Scientist: This site on NifW, the nitrogenase-stabilizing/protective protein of an unclassified Agarivorans, mixes greasy side chains with charged and polar ones on a mostly helical surface. A binder has to cover the first kind while compensating the others for any water it displaces. Our candidate is a nanobody.

The target sequence is: MLVHAIEDPKLQQQIANLSSAESFLEFFKVSYQPNLLQVKRVVYLRLLGQVLSEQQCSNFNEFKAAVAKAYCLLEKGVVLAHAAPACKTCSGC

The starting nanobody is: QVQLVESGGGLVQAGGSLRLSCAASRSSFRIGGMGWYRQAPGKQRELVADIYSPVLILYADSVKGRFTIARDNAKNTAYLQMNSLKPEDTAVYYCNAYIPSNPDEDLWGQGTQVTVSS

A model of the two together, with the target as the first chain:
């Protein structure tokens, strides 16, 4: 089931064509360390999936914020815990 | 205890199609992501496809455009539609699932054999 709240059908198609952690970061213009991402790609994708499940992103800027938040969590070494929608003290992201 | 049950493997001619299914037999826990990996004899297990959310779906380059992963969250079931199969796709295919409450422990199916003859 696709996210039903995306405002722009072109954005929805563009996101559907992204095929890697790197392509998500690059498309949304979020800087990242390539060597870190290569080693922790699955961890990043799981963090991004969790952030997206907590937010209803509908436009480019909201998606960019989610992609950036997931990367910030990756850099801080945050291990995603069950139902962690509000870990305010552990993220600073 | 959550178990993953795979089905849909088998023998098929090159150019043919198969659809794999993977269901979580019991799901008192939230399943965060599901995916498919494969392992050919003498090779390391490699990612085929992962679905992390409706907008976050990833494929290995070797299968992109030929394979499609989908998920039915109500049934905790992932599907892998494999089209235009090649002999190089021959492998044991394993279902994988991630439980966010247990981030260091993935669930794995027993594997299902896919054999593509030329």
């Amino acid at each position: 089931m696709l996210v039903h709240a995306i405002e722009d059908p072109k954005l929805q198609q563009q996101i559907a064509n992204l095929s890697s952690a790197e392509s998500f970061l690059e498309f949304f213009k979020v800087s990242y360390q390539p060597n870190l991402l290569q080693v922790k790609r699955v961890v990043y994708l799981r963090l991004l999936g969790q952030v997206l499940s907590e937010q209803q992103c509908s436009n480019f800027n909201e998606f960019k914020a989610a992609v950036a938040k997931a990367y910030c969590l990756l850099e801080k070494g945050v291990v995603l815990a069950h139902a962690a929608p509000a870990c305010k003290t552990c993220s600073g992201c | 205890q959550v178990q993953l049950v795979e089905s849909g493997g088998g023998l098929v001619q090159a150019g043919g199609s198969l659809r794999l299914s993977c269901a979580a037999s019991r799901s008192s826990f939230r399943i965060g992501g599901m995916g498919w990996y494969r392992q050919a004899p003498g090779k390391q297990r490699e990612l085929v496809a992962d679905i992390y959310s409706p907008v976050l779906i990833l494929y290995a380059d070797s299968v992109k455009g030929r394979f499609t992963i989908a998920r039915d969250n109500a049934k905790n079931t992932a599907y892998l539609q494999m089209n235009s199969l090649k002999p190089e796709d021959t492998a044991v295919y394993y279902c994988n699932a991630y439980i966010p409450s247990n981030p260091d422990e993935d669930l794995w199916g027993q594997g299902t054999q896919v054999t593509v003859s030329s």

Colleague: Every structure and binding outcome we discuss is computed rather than measured. Residues are numbered sequentially along each chain, not by an antibody scheme. Each mutant is built on, and compared with, the best design so far, which we call the template.

Scientist: What's the predicted binding outcome of p.Asp106Met?

Colleague: A large reduction. In the template, Asp106 in the binder's CDR3 loop forms a salt bridge with target Arg46. Methionine is longer and nonpolar, and the mutant has no reliable placement on the target. I infer that Arg46 needs a polar partner here.

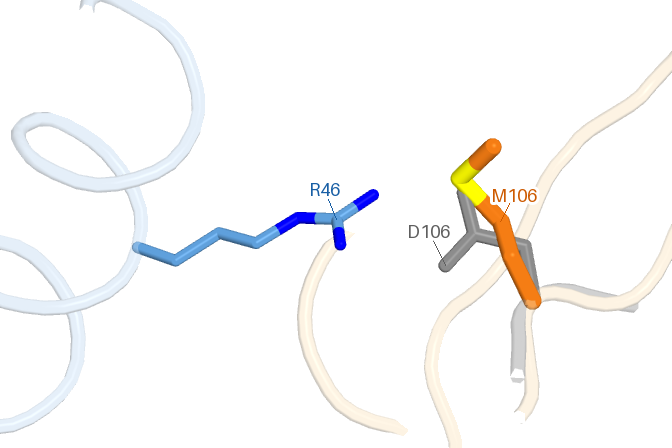
The p.Asp106Met change overlaid on the template's pose near target Arg46, with the old side chain gray, the new one orange and the target blue. These views use one predicted model apiece and draw its polar contacts as dashes; a bond that most other predictions lack is treated as absent in the text.

Scientist: Would p.Arg30Tyr/p.Asn96Ile tighten or loosen the grip on the target?

Colleague: Loosen it greatly, by prediction. Binder Arg30 in CDR1 hydrogen-bonds to target Gln50, while Asn96 in CDR3 only grazes target Arg46. Both replacements are more hydrophobic, which may suit those polar neighbours poorly. The mutant's pose is uncertain, and I can't divide the blame between the changes.

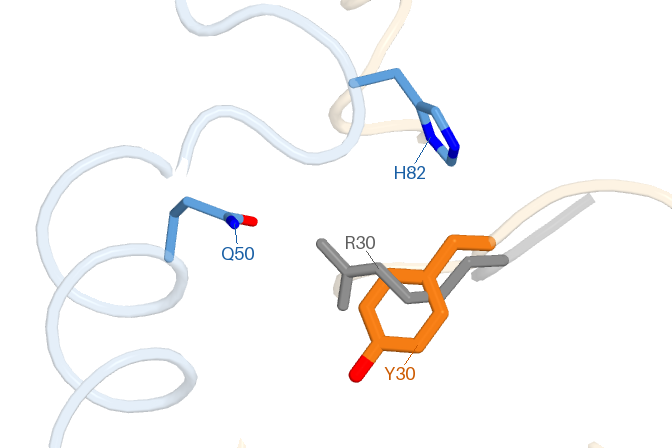
The p.Arg30Tyr change overlaid on the template's pose, with target Gln50 and His82.

Scientist: How does p.Tyr98Ser fare against the template?

Colleague: It is predicted to fare far worse. Binder Tyr98 in CDR3 lies against target Arg46, and aromatic rings make good partners for arginine's flat, charged end. Serine offers little of that surface, which may be why no convincing complex emerges.

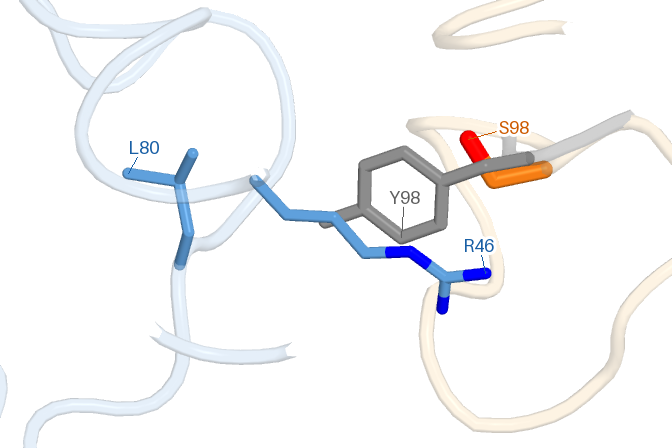
The p.Tyr98Ser change overlaid on the template's pose, with target Arg46 and Leu80.

Scientist: How does p.Asp106Glu alter the interaction?

Colleague: The modelled interaction is diminished. Glutamate keeps the charge that paired with target Arg46, yet the pose becomes unreliable. Charge alone seems insufficient, and the extra methylene may put the carboxylate in an awkward spot.

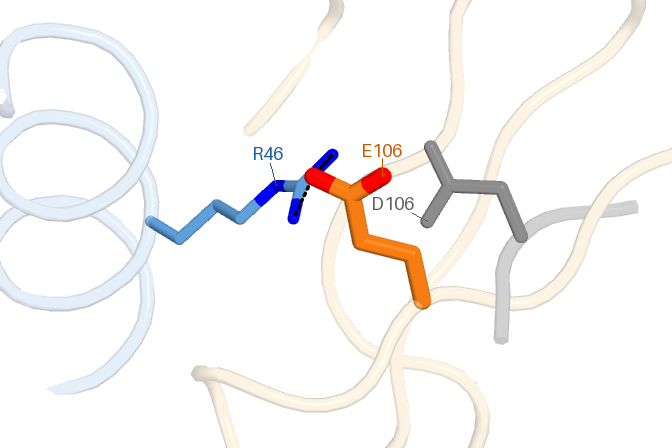
The p.Asp106Glu change beside target Arg46.

Scientist: Is p.Tyr52Asn/p.Tyr98Phe an improvement over the template?

Colleague: No, it's a large predicted step backward. Binder Tyr52 in CDR2 rests on target Leu45 and Arg46. Asparagine removes that ring, while phenylalanine at 98 removes only the hydroxyl from another partner of Arg46. I suspect the missing ring, but the changes come together, and the mutant's contacts are too uncertain to read.

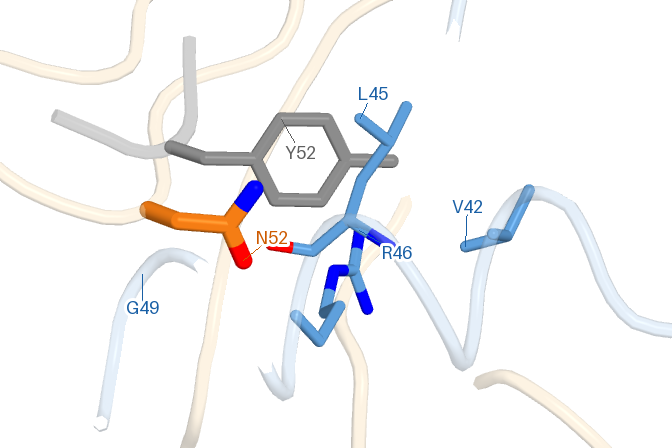
The p.Tyr52Asn change with target Val42, Leu45, Arg46 and Gly49.

Scientist: What's the outcome of p.Tyr59Asn/p.Asn96Thr?

Colleague: No meaningful shift in predicted binding. Binder Tyr59 in CDR2 only brushes target Ser19, as Asn96 does target Arg46, and neither replacement keeps a steady contact. Little appears to be lost or gained, so the template stays.

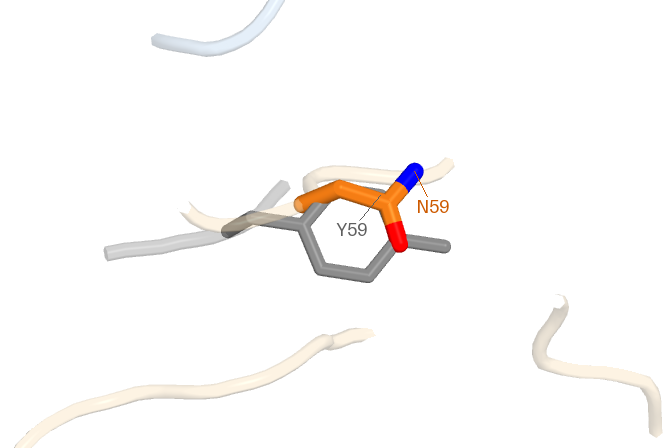
The p.Tyr59Asn change, with no target residue near enough to draw.

Scientist: Would p.Val55Leu/p.Ile57Met tighten or loosen the grip?

Colleague: It is expected to loosen it. In CDR2, Val55 lightly touches a hydrophobic cluster of target Ile6, Ile15, Phe24, Leu52 and Phe63, and binder Ile57 just reaches target Leu18. Longer side chains might seem able to close those gaps, but the mutant finds no dependable pose. Crowding is one possibility, though neither change is isolated.

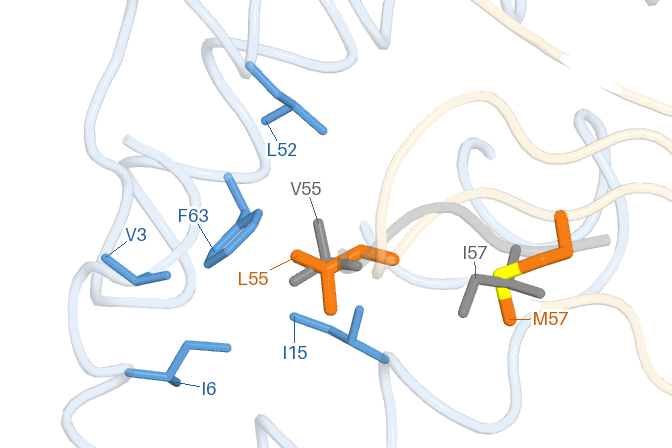
The p.Val55Leu/p.Ile57Met changes with target Val3, Ile6, Ile15, Leu52 and Phe63.

Scientist: How does p.Asp106Pro fare compared with the template?

Colleague: Far worse, in the prediction. Proline cannot replace the salt bridge to target Arg46, has no polar side-chain group and restricts the backbone. Any of these could account for the poorly defined complex.

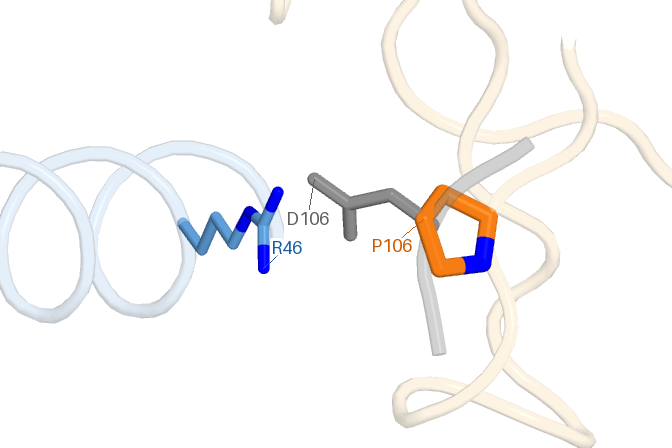
The p.Asp106Pro change beside target Arg46.

Scientist: Tell me what p.Tyr98Leu does to the interaction.

Colleague: The computed interaction is diminished, though less severely than with serine. Leucine retains some bulk but lacks the flat ring that lay on target Arg46, and the pose is again doubtful. That suggests hydrophobic bulk is an incomplete substitute for tyrosine.

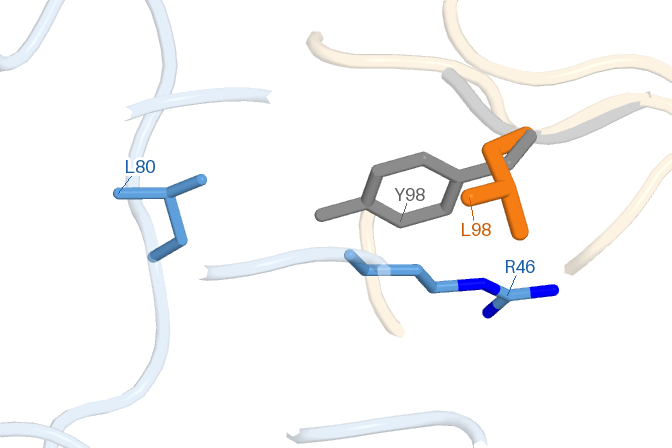
The p.Tyr98Leu change overlaid on the template's pose, with target Arg46 and Leu80.

Scientist: Does p.Tyr59Leu improve on the template?

Colleague: No, it's predicted to be a step backward, with no trustworthy pose. The tyrosine hardly reaches target Ser19, and asparagine is tolerated here alongside p.Asn96Thr. The contacts don't explain this result.

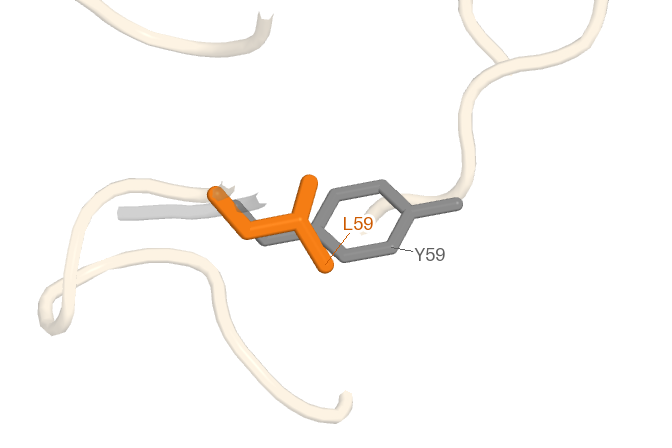
The p.Tyr59Leu change, with no target residue close enough to show.

Scientist: What's the binding outcome of p.Pro54Ile?

Colleague: A predicted reduction. Binder Pro54 in CDR2 sits against target Leu2. Isoleucine is hydrophobic too, but the mutant cannot be placed with confidence. Proline's compact ring or its restraint on the loop may be what matters.

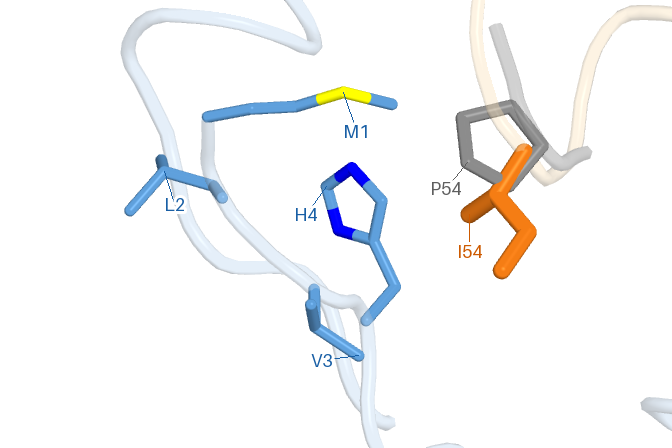
The p.Pro54Ile change with target Met1, Leu2, Val3 and His4.

Scientist: Would p.Pro100Ser tighten or loosen the grip?

Colleague: Tighten it, by prediction, so this mutant becomes the template. Pro100 in CDR3 only skims target Gln50, Leu80, Ala81 and His82, whereas Ser100 makes a backbone hydrogen bond to Gln50. Replacing proline frees the backbone and restores its amide hydrogen, either of which could permit that bond.

The pose also shifts. Binder Ser53 now meets target Gly49, binder Val55 settles against target Leu52, and binder Asn96 hydrogen-bonds to target Arg46. In exchange, binder Leu58 leaves target Ser20, and framework Lys64 loses its hydrogen bond to target Ser19. The benefit may therefore be spread across the interface.

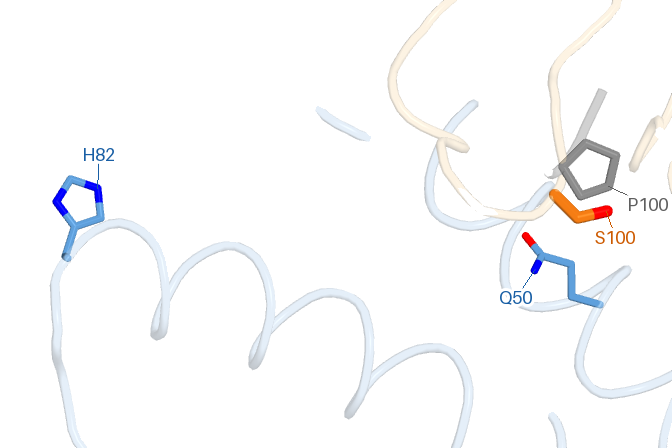
The p.Pro100Ser change with target Gln50 and His82.

Scientist: How does p.Leu56Gly fare against this new template?

Colleague: It is predicted to fare far worse. Leu56 in CDR2 nestles among target Phe24, Leu45, Leu48 and Leu52. Glycine has no side chain to cover that greasy patch, and no clear pose remains. I read the leucine as a hydrophobic anchor, although glycine's flexibility could also hurt.

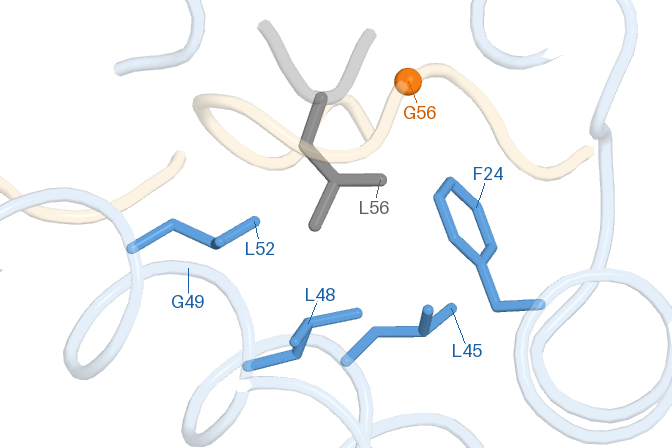
The p.Leu56Gly change with target Phe24, Leu45, Leu48, Gly49 and Leu52.

Scientist: How does p.Tyr52Phe alter the interaction?

Colleague: The modelled interaction is enhanced, and the change joins p.Pro100Ser in the template. Phenylalanine lies on target Leu45 and Arg46 as tyrosine did, so the ring appears sufficient. Binder Ser53 gains hydrogen bonds to the backbone of target Gly49 and to the target's own Ser53, which binder Val55 now also contacts. Binder Leu56 loses its contact with target Leu52, and binder Tyr98 loses a hydrogen bond to the backbone of target Arg46. Removing the hydroxyl may let CDR2 sit more comfortably on the helix.

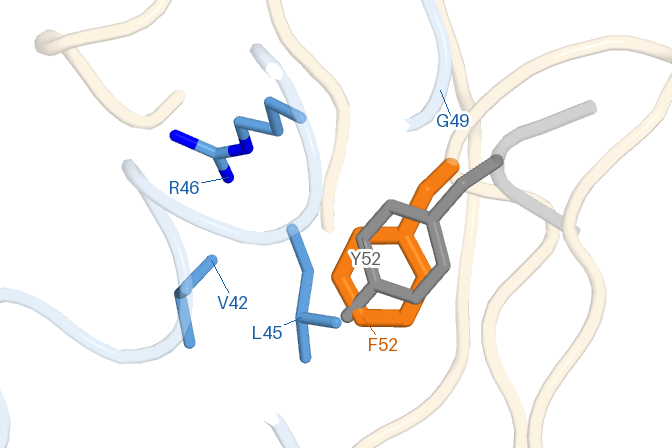
The p.Tyr52Phe change with target Val42, Leu45, Arg46 and Gly49.

Scientist: Is p.Ile57Leu an improvement?

Colleague: No, predicted binding is on par, and the template keeps isoleucine. Either residue at this CDR2 position rests against target Met1 and shares a backbone-to-backbone hydrogen bond with it. That bond doesn't involve the side chain, and the isomers are similarly greasy, which probably explains the tolerance.

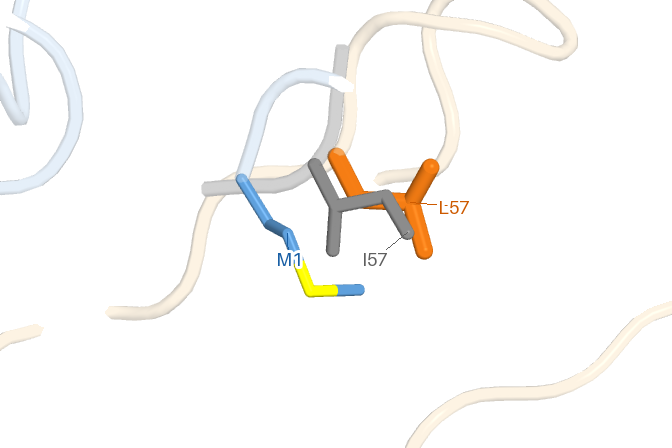
The p.Ile57Leu change beside target Met1.

Scientist: What's the outcome of p.Val55Ala/p.Asp106Ser?

Colleague: An improvement in predicted binding, and both changes are kept. In CDR2, Ala55 retains valine's contacts with target Leu52 and Ser53 but gives up Val3 and His4. In CDR3, Ser106 replaces the salt bridge to target Arg46 with a hydrogen bond. Nearby, binder Asp104 leaves target Val43 and gains a salt bridge with target Lys40. Neither change can take the credit alone, but in this setting position 106 appears to manage without a charge.

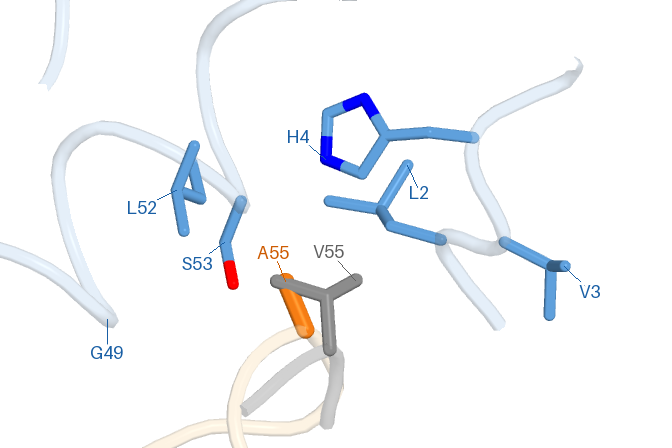
The p.Val55Ala change with target Leu2, Val3, His4, Gly49, Leu52 and Ser53.

Scientist: Which design comes out best overall?

Colleague: The one carrying p.Tyr52Phe/p.Val55Ala/p.Pro100Ser/p.Asp106Ser. It is predicted to bind far better than the starting nanobody, with a confidently modelled interface.

Its sequence is: QVQLVESGGGLVQAGGSLRLSCAASRSSFRIGGMGWYRQAPGKQRELVADIFSPALILYADSVKGRFTIARDNAKNTAYLQMNSLKPEDTAVYYCNAYISSNPDESLWGQGTQVTVSS

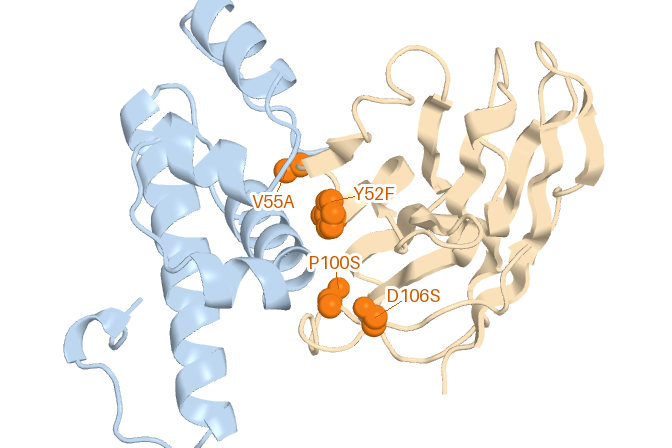
The whole final complex, with the target pale blue, the binder pale orange and the side chains that differ from the start as orange spheres.

Scientist: So what does this target want from a binder?

Colleague: The predictions favor surrounding target Arg46 with aromatic rings and short polar groups. Binder Phe52 and Tyr98 supply the rings, while Asn96, Ser106 and the backbone of Pro103 supply hydrogen bonds. They also favor hydrophobic cover for target Phe24, Leu45 and Leu48, provided by binder Leu56 with help from Leu58.

Along the helix, the favored design uses small residues, with binder Ser53 bonding to target Gly49 and Ser53, Ala55 against target Leu52, and the backbone of Ser100 bonding to target Gln50. Elsewhere, binder Asp104 pairs with target Lys40, framework Tyr37 covers target Val42, and framework Asp61 hydrogen-bonds to target Ser19.

The predictions argue against stripping the side chain from binder position 56, giving up the ring at 98, or putting a long side chain or proline at 106. They also disfavor isoleucine at 54, leucine at 59, and lengthening 55 and 57 together. Prolines need judging individually, since the favored design keeps the one at 54 and replaces the one at 100.